Target, armadillo repeat-containing protein 8 from *Alexandrium monilatum* (possibly one domain of it): MRSCEAGPRRSVAQAGGIAAVLGGMRAVPEDPVVQEAGCLALRNLSCSKENRKAADELNSDYEILQCMWMHAGSAALQETALDALLVLSLPPEQMAETSALELALHAAELHRVEGLHAKVCRLIMHLGKGGKPARAQLADLAAEDFLRRAERAFPESSQVRDAAESARRVLA
Starting binder, a 116-residue nanobody, numbered sequentially along the chain shown: EVQLVESGGGLVQAGGSLGLSCSASGLTVENNAMGWYRQAPGKQREFVARIAQFDVTRYADTVKGRFTISRDNAKNTVYLQMNSLKPEDTAVYYCSSRQGGSNTYWGQGTLVTVSS

The two are predicted to dock like this:
Amino acid sequence: MRSCEAGPRRSVAQAGGIAAVLGGMRAVPEDPVVQEAGCLALRNLSCSKENRKAADELNSDYEILQCMWMHAGSAALQETALDALLVLSLPPEQMAETSALELALHAAELHRVEGLHAKVCRLIMHLGKGGKPARAQLADLAAEDFLRRAERAFPESSQVRDAAESARRVLA
Amino acid sequence: EVQLVESGGGLVQAGGSLGLSCSASGLTVENNAMGWYRQAPGKQREFVARIAQFDVTRYADTVKGRFTISRDNAKNTVYLQMNSLKPEDTAVYYCSSRQGGSNTYWGQGTLVTVSS
Repeated sequence: MRSCEAGPRRSVAQAGGIAAVLGGMRAVPEDPVVQEAGCLALRNLSCSKENRKAADELNSDYEILQCMWMHAGSAALQETALDALLVLSLPPEQMAETSALELALHAAELHRVEGLHAKVCRLIMHLGKGGKPARAQLADLAAEDFLRRAERAFPESSQVRDAAESARRVLA
Repeated sequence: EVQLVESGGGLVQAGGSLGLSCSASGLTVENNAMGWYRQAPGKQREFVARIAQFDVTRYADTVKGRFTISRDNAKNTVYLQMNSLKPEDTAVYYCSSRQGGSNTYWGQGTLVTVSS
């Protein structure tokens, strides 16, 4: 999975870039190819702080979550959408207010995909950095049990193991 | 401008029921996570219930099984149905939402008093 880099991709660093991507996604919500491309664009644009602020102000989290909900059968879309949510880097308390954890756990139940499971562990870690409301959500959804299930599903994956161990360390 | 207006509070006997409403303007309840919080005298404001995207709901342990959050997107309104009320449910109940960025919006609150 590619990390964020500041640099030459900032040519669409304005709110217009985010708004244009959201407009395209809203026009064809039923097309998983367009939705996946939109989530990837949101993820890449959100690498800049200015675009992250615009994405938050334009409720990009709602659109990403809608993609996950409408296209639960597409493992590639689920992984790309979850990556976009993680790059948005919403405060843990704000992320806990969304349906992100529920949809992410559901995606991992439907798809045995190494990268997807690692990203769900990273979302759990992110929520674990929050206060009581975010941690209560993790307890209500048995997030620590998920960490163990992900490791059992991918016993040879350093990516899953490292993400799960990091999440447990934050939760300790 | 975002406005959240609660209504439906009042005095009710223990074991009774009461329904609260939160009418929203300036934001769309379907697109946003909407919540109920409460504050009893001398206590910190505490979470009661939330309804997130796609009707995903969460409840505080103290109200699970007794309270139900729902919404009517056509009326842009969120509801809290409170059943089996106890004196410890006495509080001012606040509707809340977050819209874009870090801004959290609160209603004025509606008082619920549960007598024994």

The binding site on the target was mostly helical. Its helix residues included Asp56, Glu57, Asp61, Tyr62, Leu65, Gln66, Trp69, Glu93, Gln94, Ala96, Glu97, Ser99, Glu102, Leu103, Gln137 and Asp140, with Asn59 and Thr98 in loops. The surface therefore combined a patch of aromatic and aliphatic side chains (Tyr62, Leu65, Trp69, Leu103) with many acidic ones.

In the starting complex, all three binder loops took part. From CDR1, Ala33 lay against target Glu97. From CDR2, Phe54 reached into the greasy patch, Gln53 touched Tyr62 and Thr98 and hydrogen-bonded to the backbone of Ser99, and Arg58 rested on Gln137. From CDR3, Arg98 formed a salt bridge with Glu97. In the framework, binder Lys64 paired with target Asp140, while binder Asp61 sat near that same acidic residue, an unfavorable match of charges.

All structures and outcomes below are computed, not measured; they are plausible but untested. Each mutant was compared with the parent sequence, meaning the best design up to that point.

Relative to the parent sequence, here the starting binder, the swap of asparagine 31 to phenylalanine made the predicted interaction with the target much stronger. Residue 31 is in CDR1, and the original Asn31 made only slight contact with target Tyr62. Phe31 lay against both Tyr62 and Asn59. Nearby, binder Glu30 gained a hydrogen bond to Tyr62, and binder Asn32 gained one to Asn59. A likely reason is that a large aromatic side chain covered the target's tyrosine better than a small polar one. The swap was kept, and this mutant became the parent sequence.

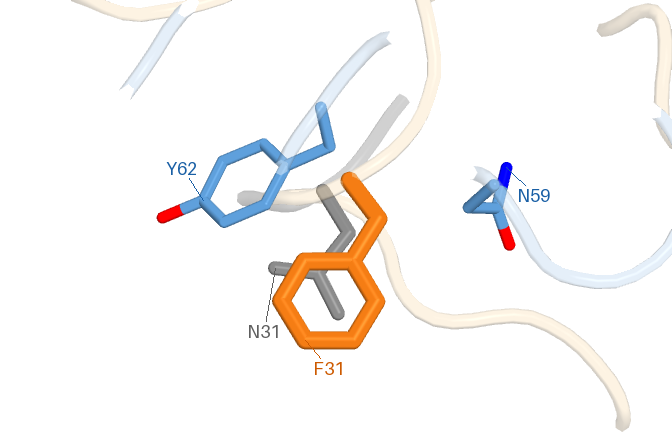
Close-up of asparagine 31 to phenylalanine, with the old side chain in gray, the new one in orange and target residues Asn59 and Tyr62 in blue. These views use one predicted model apiece and draw its polar contacts as dashes; some don't hold up in repeat predictions, and the text doesn't count them.

Binder with alanine 33 to histidine: a much weaker predicted hit than the parent sequence. In the parent, CDR1 residue Ala33 sat against target Glu97. His33 touched Thr98 instead, and the whole binder shifted. Arg50 gained a hydrogen bond to the backbone of Ala96, and Arg98 a salt bridge with Asp61, but the hydrogen bonds from Glu30 to Tyr62 and from Asn32 to Asn59 disappeared, as did the contact between Gln53 and Thr98. The bulkier, polar ring probably did not fit where the small alanine had been. The swap was dropped.

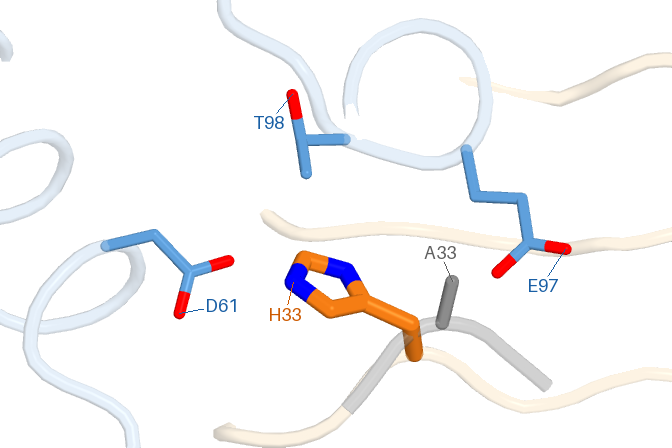
Close-up of alanine 33 to histidine, with target residues Asp61, Glu97 and Thr98.

Computed phenylalanine 54 to methionine vs. the parent sequence; predicted outcome positive for binding. Residue 54, in CDR2, faced the greasy patch. Phe54 had touched target Tyr62, Leu65, Gln66, Trp69 and Leu103, whereas Met54 kept only Tyr62, Gln66 and Trp69. The backbone of neighboring Gln53 gained a hydrogen bond to Ser99. Methionine is also nonpolar, so the character of the contact was preserved, but the shorter list of neighbors does not explain why the prediction improved. The swap was carried forward, giving a parent sequence with Phe31 and Met54.

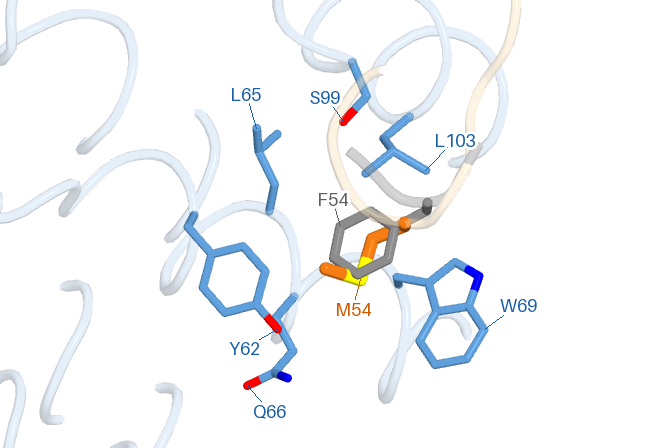
Close-up of phenylalanine 54 to methionine, with target residues Tyr62, Leu65, Gln66, Trp69, Ser99 and Leu103.

Alanine 33 to glutamate in the binder was expected to lower affinity for the target. Ala33 had again been resting on target Glu97. Glu33 left that residue for Tyr62, touching it and hydrogen-bonding to it through the binder's backbone, and the pose moved. Phe31 lost Asn59 but reached Trp69, with a backbone hydrogen bond to Gln66. Arg50 gained a salt bridge with Glu97, while Glu30 lost its contact and hydrogen bond with Tyr62. Repulsion between the new negative charge and the target's Glu97 is a reasonable explanation for the shift. The parent sequence stayed as it was.

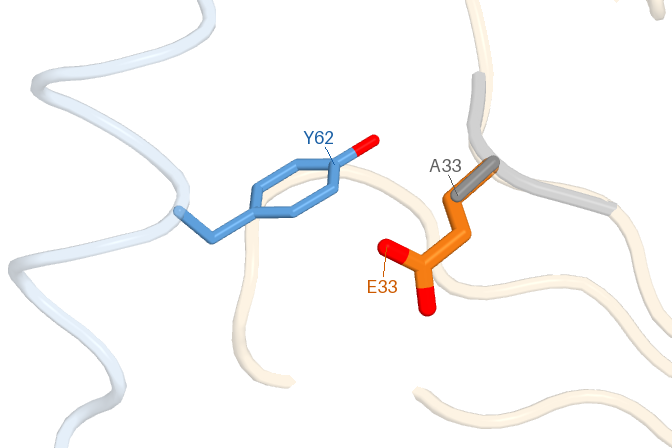
Close-up of alanine 33 to glutamate, with the old binder laid onto the new pose and target residue Tyr62 shown.

In terms of binding the target, arginine 58 to tyrosine presumably made the binder far inferior to the parent sequence. Arg58, at the far end of CDR2, had lain against target Gln137. Tyr58 hydrogen-bonded to both Gln137 and Glu102 and also touched Glu102, so its own contacts looked richer. The pose shifted, however. Glu30 lost Tyr62 and Phe31 lost Asn59, while Met54 gained Leu103, and the backbones of Asn32 and Gly100 gained hydrogen bonds to Tyr62 and Asn59. One possible cause is the loss of a positive charge close to acidic Glu102, although the contacts alone do not settle it. The swap was rejected.

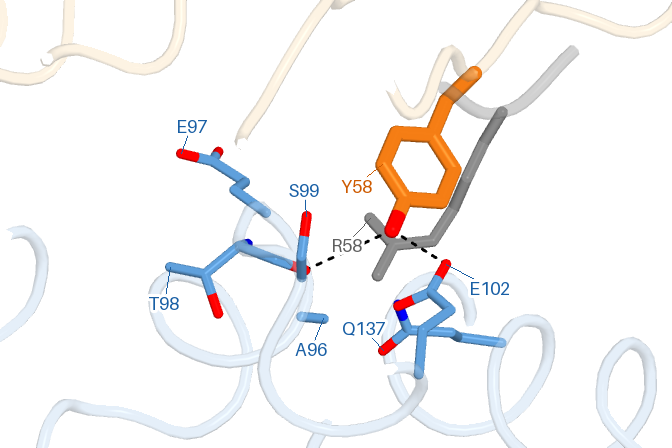
Close-up of arginine 58 to tyrosine, with target residues Ala96, Glu97, Thr98, Ser99, Glu102 and Gln137.

Relative to the parent sequence, glutamine 53 to arginine made the predicted interaction with the target much weaker. Gln53 was the busiest residue of CDR2. Its side chain hydrogen-bonded to target Asp61 and to the backbone of Ser99, its own backbone also bonded to Ser99, and it touched Tyr62, Leu65 and Thr98. With Arg53, the model found no placement reliable enough to read contacts from. A longer, charged side chain may have been unable to take over glutamine's set of contacts. Gln53 was retained.

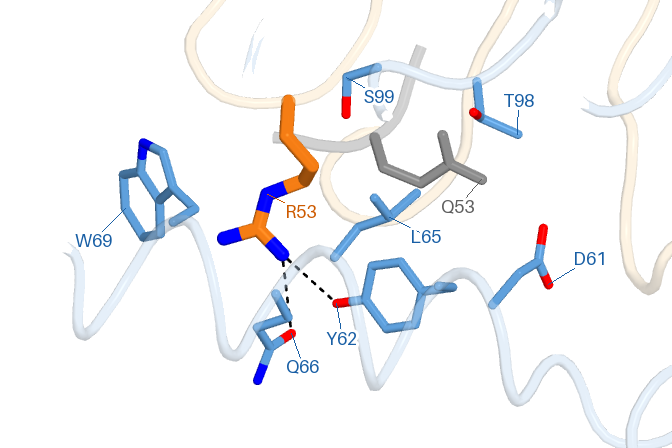
Close-up of glutamine 53 to arginine, with target residues Asp61, Tyr62, Leu65, Gln66, Trp69, Thr98 and Ser99.

Binder with glutamate 30 to leucine: a predicted hit comparable to the parent sequence. Glu30, in CDR1, had both touched target Tyr62 and hydrogen-bonded to it. Leu30 gave up the hydrogen bond but stayed against the same tyrosine. Nonpolar contact with the aromatic ring probably made up for the lost bond. With no predicted gain, the swap was not adopted.

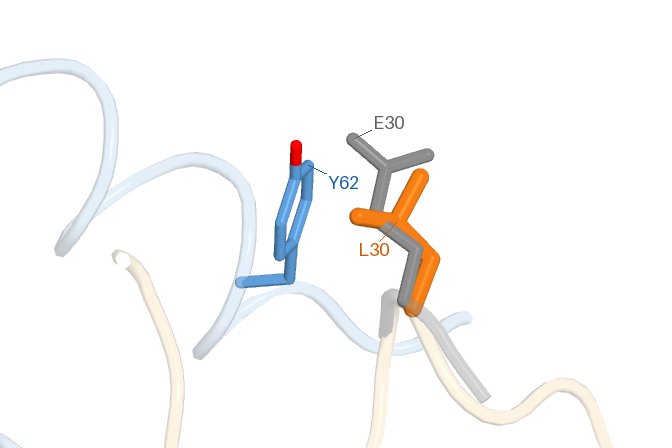
Close-up of glutamate 30 to leucine, with target residue Tyr62.

Computed asparagine 32 to isoleucine vs. the parent sequence; predicted outcome strongly negative for binding. This CDR1 residue had hydrogen-bonded to target Asn59. Ile32 has no polar group in its side chain, so that bond was lost, and it touched Tyr62 instead. The result suggests that a polar side chain facing the polar Asn59 was worth more here than extra greasy contact. Asn32 was kept.

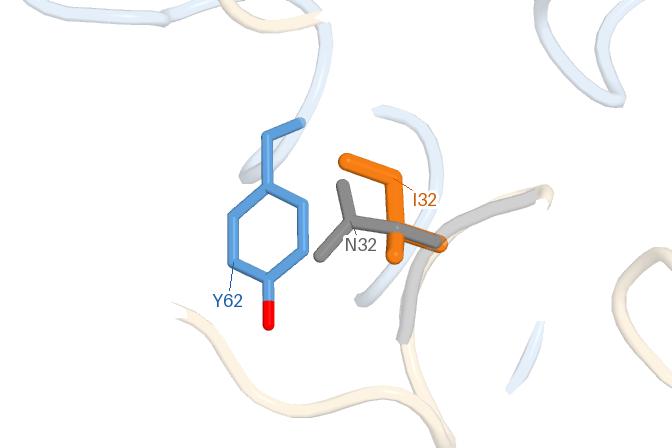
Close-up of asparagine 32 to isoleucine, with the old binder laid onto the new pose and target residue Tyr62 shown.

Glutamine 53 to phenylalanine in the binder was expected to leave affinity for the target about intact. Phe53 dropped glutamine's side-chain hydrogen bonds to Asp61 and the Ser99 backbone, though its own backbone still bonded to Ser99. In a shifted pose, it settled among target Trp69, Glu102, Leu103 and His106. Binder Leu27 now touched Tyr62, and Thr28 touched Trp69 and made a backbone hydrogen bond to Tyr62, while Glu30 lost Tyr62 and Phe31 lost Asn59. New aromatic contact seems to have offset the lost polar contacts. The parent sequence did not change.

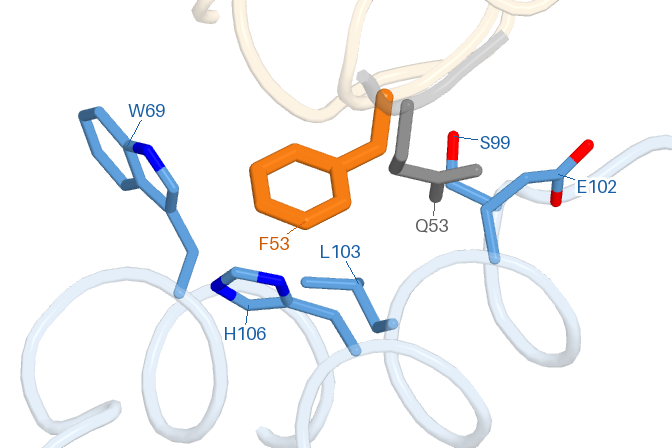
Close-up of glutamine 53 to phenylalanine, with the old binder laid onto the new pose and target residues Trp69, Ser99, Glu102, Leu103 and His106 shown.

In terms of binding the target, arginine 98 to glutamine presumably made the binder far inferior to the parent sequence. Arg98, in CDR3, had touched target Gln94 and Glu97 and formed a salt bridge with Glu97. Glutamine is polar but uncharged, so it could not form that salt bridge, and the model gave no dependable pose for the mutant. Losing the only charge pairing with Glu97 is the likeliest reason. Arg98 remained.

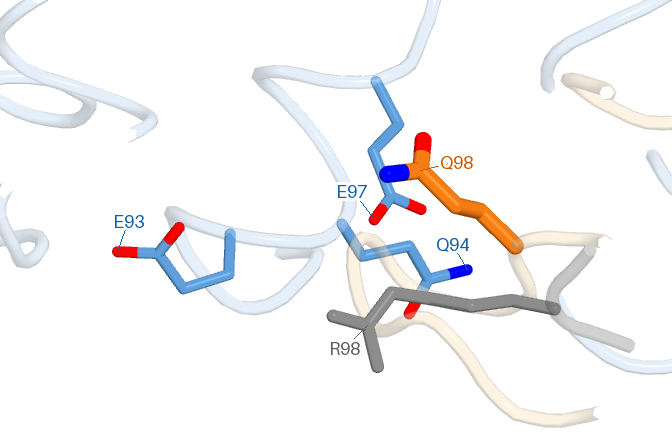
Close-up of arginine 98 to glutamine, with the variant laid onto the earlier design's pose and target residues Glu93, Gln94 and Glu97 shown.

Relative to the parent sequence, alanine 33 to valine made the predicted interaction with the target neither stronger nor weaker. Val33 lay against Glu97 just as Ala33 had, and no other contact changed. The slightly larger nonpolar side chain was evidently tolerated but reached nothing new. Ala33 stayed.

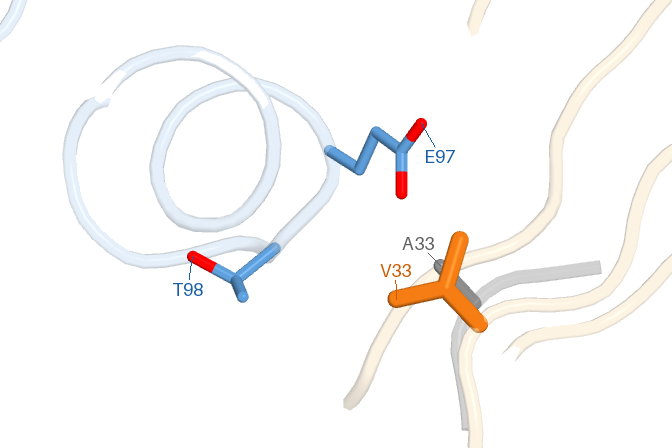
Close-up of alanine 33 to valine, with target residues Glu97 and Thr98.

Binder with glutamine 53 to asparagine: a much weaker predicted hit than the parent sequence. Asparagine carries the same amide group as glutamine on a shorter side chain. Even so, the model found no trustworthy pose, so the fate of the bonds to Asp61 and Ser99 could not be traced. The shorter reach may be to blame. The swap was discarded.

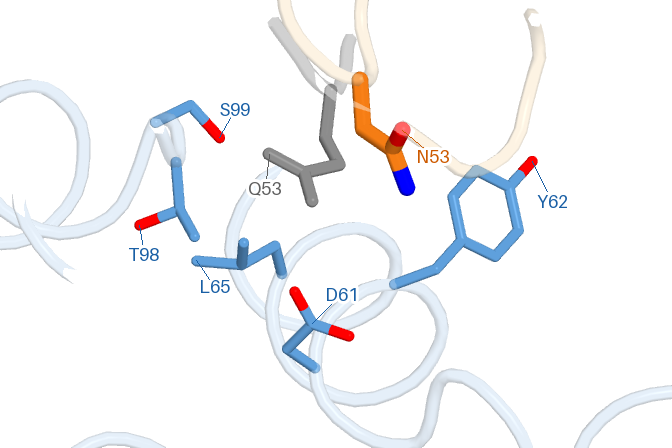
Close-up of glutamine 53 to asparagine, with the variant laid onto the earlier design's pose and target residues Asp61, Tyr62, Leu65, Thr98 and Ser99 shown.

Computed phenylalanine 31 to asparagine vs. the parent sequence; predicted outcome negative for binding. This swap restored the starting residue, now alongside Met54. Asn31 still touched target Tyr62 but lost Asn59, which Phe31 had also covered. The smaller side chain probably covered less of the target. Phe31 was kept.

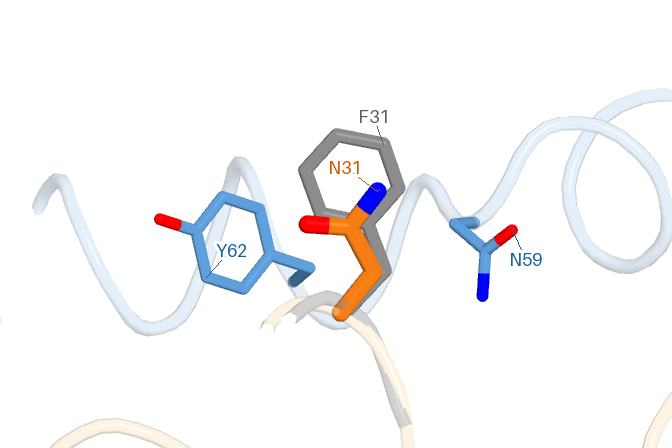
Close-up of phenylalanine 31 to asparagine, with target residues Asn59 and Tyr62.

Alanine 33 to proline in the binder was expected to raise affinity for the target. Pro33 kept alanine's contact with Glu97 and added one with Thr98. Its compact, nonpolar ring probably covered slightly more of the target without bringing in charge. The swap was carried forward, so the parent sequence now held Phe31, Pro33 and Met54.

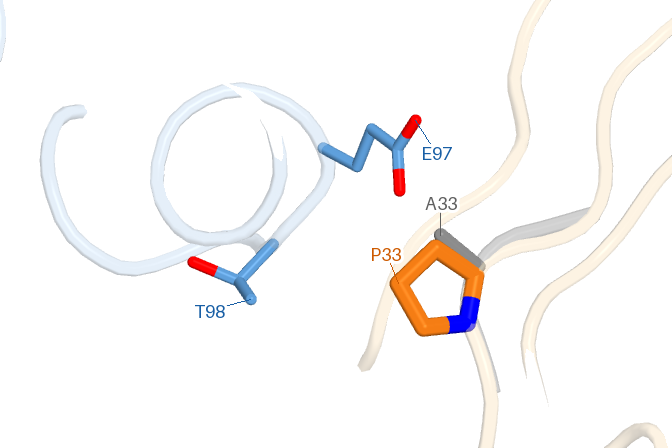
Close-up of alanine 33 to proline, with target residues Glu97 and Thr98.

In terms of binding the target, glutamine 53 to phenylalanine, now tried beside Pro33, presumably made the binder far inferior to the parent sequence. Gln53 had the same contacts as before: Asp61, Tyr62, Leu65, Thr98 and Ser99. This time no reliable pose emerged for Phe53. The two parents differed only at residue 33, so the effect of this swap appears to depend on that neighbor in CDR1, though the contacts do not show how. Gln53 stayed.

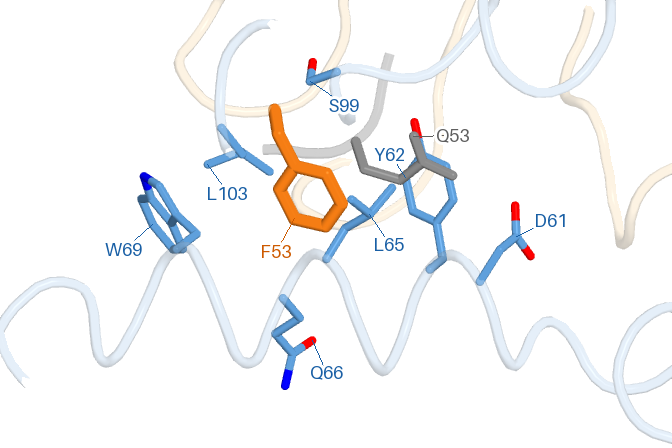
Close-up of glutamine 53 to phenylalanine in the binder carrying Pro33, with target residues Asp61, Tyr62, Leu65, Gln66, Trp69, Ser99 and Leu103.

Relative to the parent sequence, glycine 101 to alanine made the predicted interaction with the target much weaker. Gly101, in CDR3, had only grazed target Asp56 and Gln94. Ala101 touched Gln94 more fully and made a backbone hydrogen bond to Asp61, so the contacts do not account for the drop. Glycine has no side chain, and even a small added one may have been unwelcome here. Gly101 was kept.

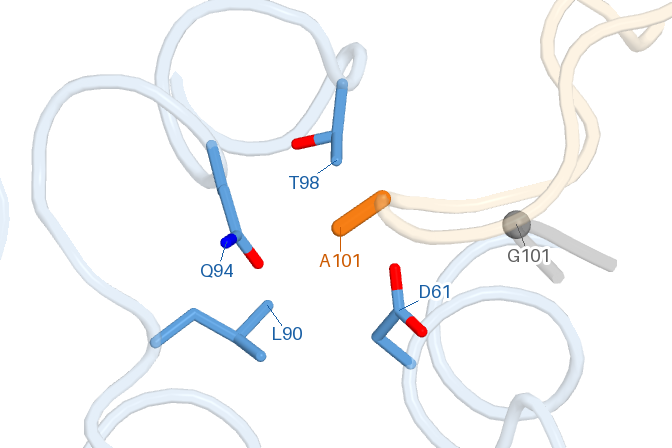
Close-up of glycine 101 to alanine, with the old binder laid onto the new pose and target residues Asp61, Leu90, Gln94 and Thr98 shown.

The best design overall was therefore the mutant with Phe31, Pro33 and Met54, predicted to bind far better than the starting binder: EVQLVESGGGLVQAGGSLGLSCSASGLTVEFNPMGWYRQAPGKQREFVARIAQMDVTRYADTVKGRFTISRDNAKNTVYLQMNSLKPEDTAVYYCSSRQGGSNTYWGQGTLVTVSS

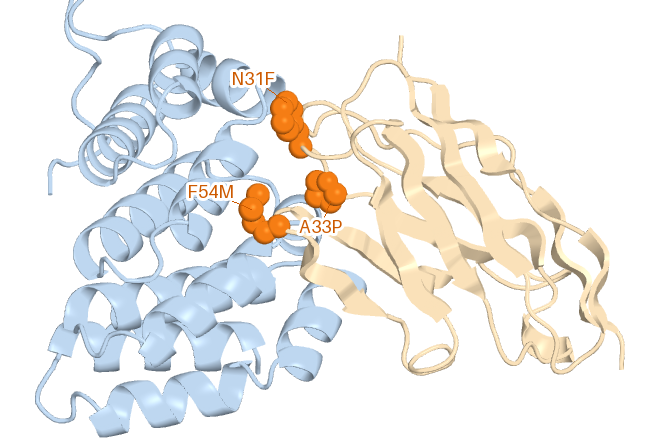
The whole final complex, with the target in pale blue, the binder in pale orange and the side chains that differ from the start as orange spheres.

In this final model, Phe31 covered target Asn59 and Tyr62, Pro33 lay on Glu97 and Thr98, and Met54 sat among Tyr62, Gln66 and Trp69. Arg58 touched Gln137 and formed a salt bridge with Glu102, and Arg98 kept its salt bridge with Glu97.

Taken together, the predictions favor a binder that meets the target's aromatic patch with nonpolar side chains and its acidic residues with positive ones. At position 31, a large aromatic residue was preferred to asparagine in both comparisons, over Tyr62 and Asn59. Position 54 favored methionine over phenylalanine against Tyr62, Gln66 and Trp69, although that rests on a single comparison. Position 33, against Glu97, favored a compact nonpolar residue: proline was best, alanine and valine were about equal, and histidine and glutamate were worse.

Arginine was favored at positions 58 and 98, near Glu102 and Glu97, since the one uncharged replacement tried at each was predicted to be much weaker. Asparagine at 32 was preferred to isoleucine, probably for its hydrogen bond to Asn59. Glutamine was the safest choice at 53: arginine and asparagine were predicted to be much weaker, and phenylalanine held up only while residue 33 was alanine. Position 30 was more forgiving, accepting glutamate or leucine against Tyr62. Glycine at 101 is best left alone, even though the contacts do not explain why. What the predictions advise against is negative charge or a bulky polar ring at 33, loss of the arginines facing the acidic residues, and the assumption that a swap tolerated in one parent will be tolerated in the next.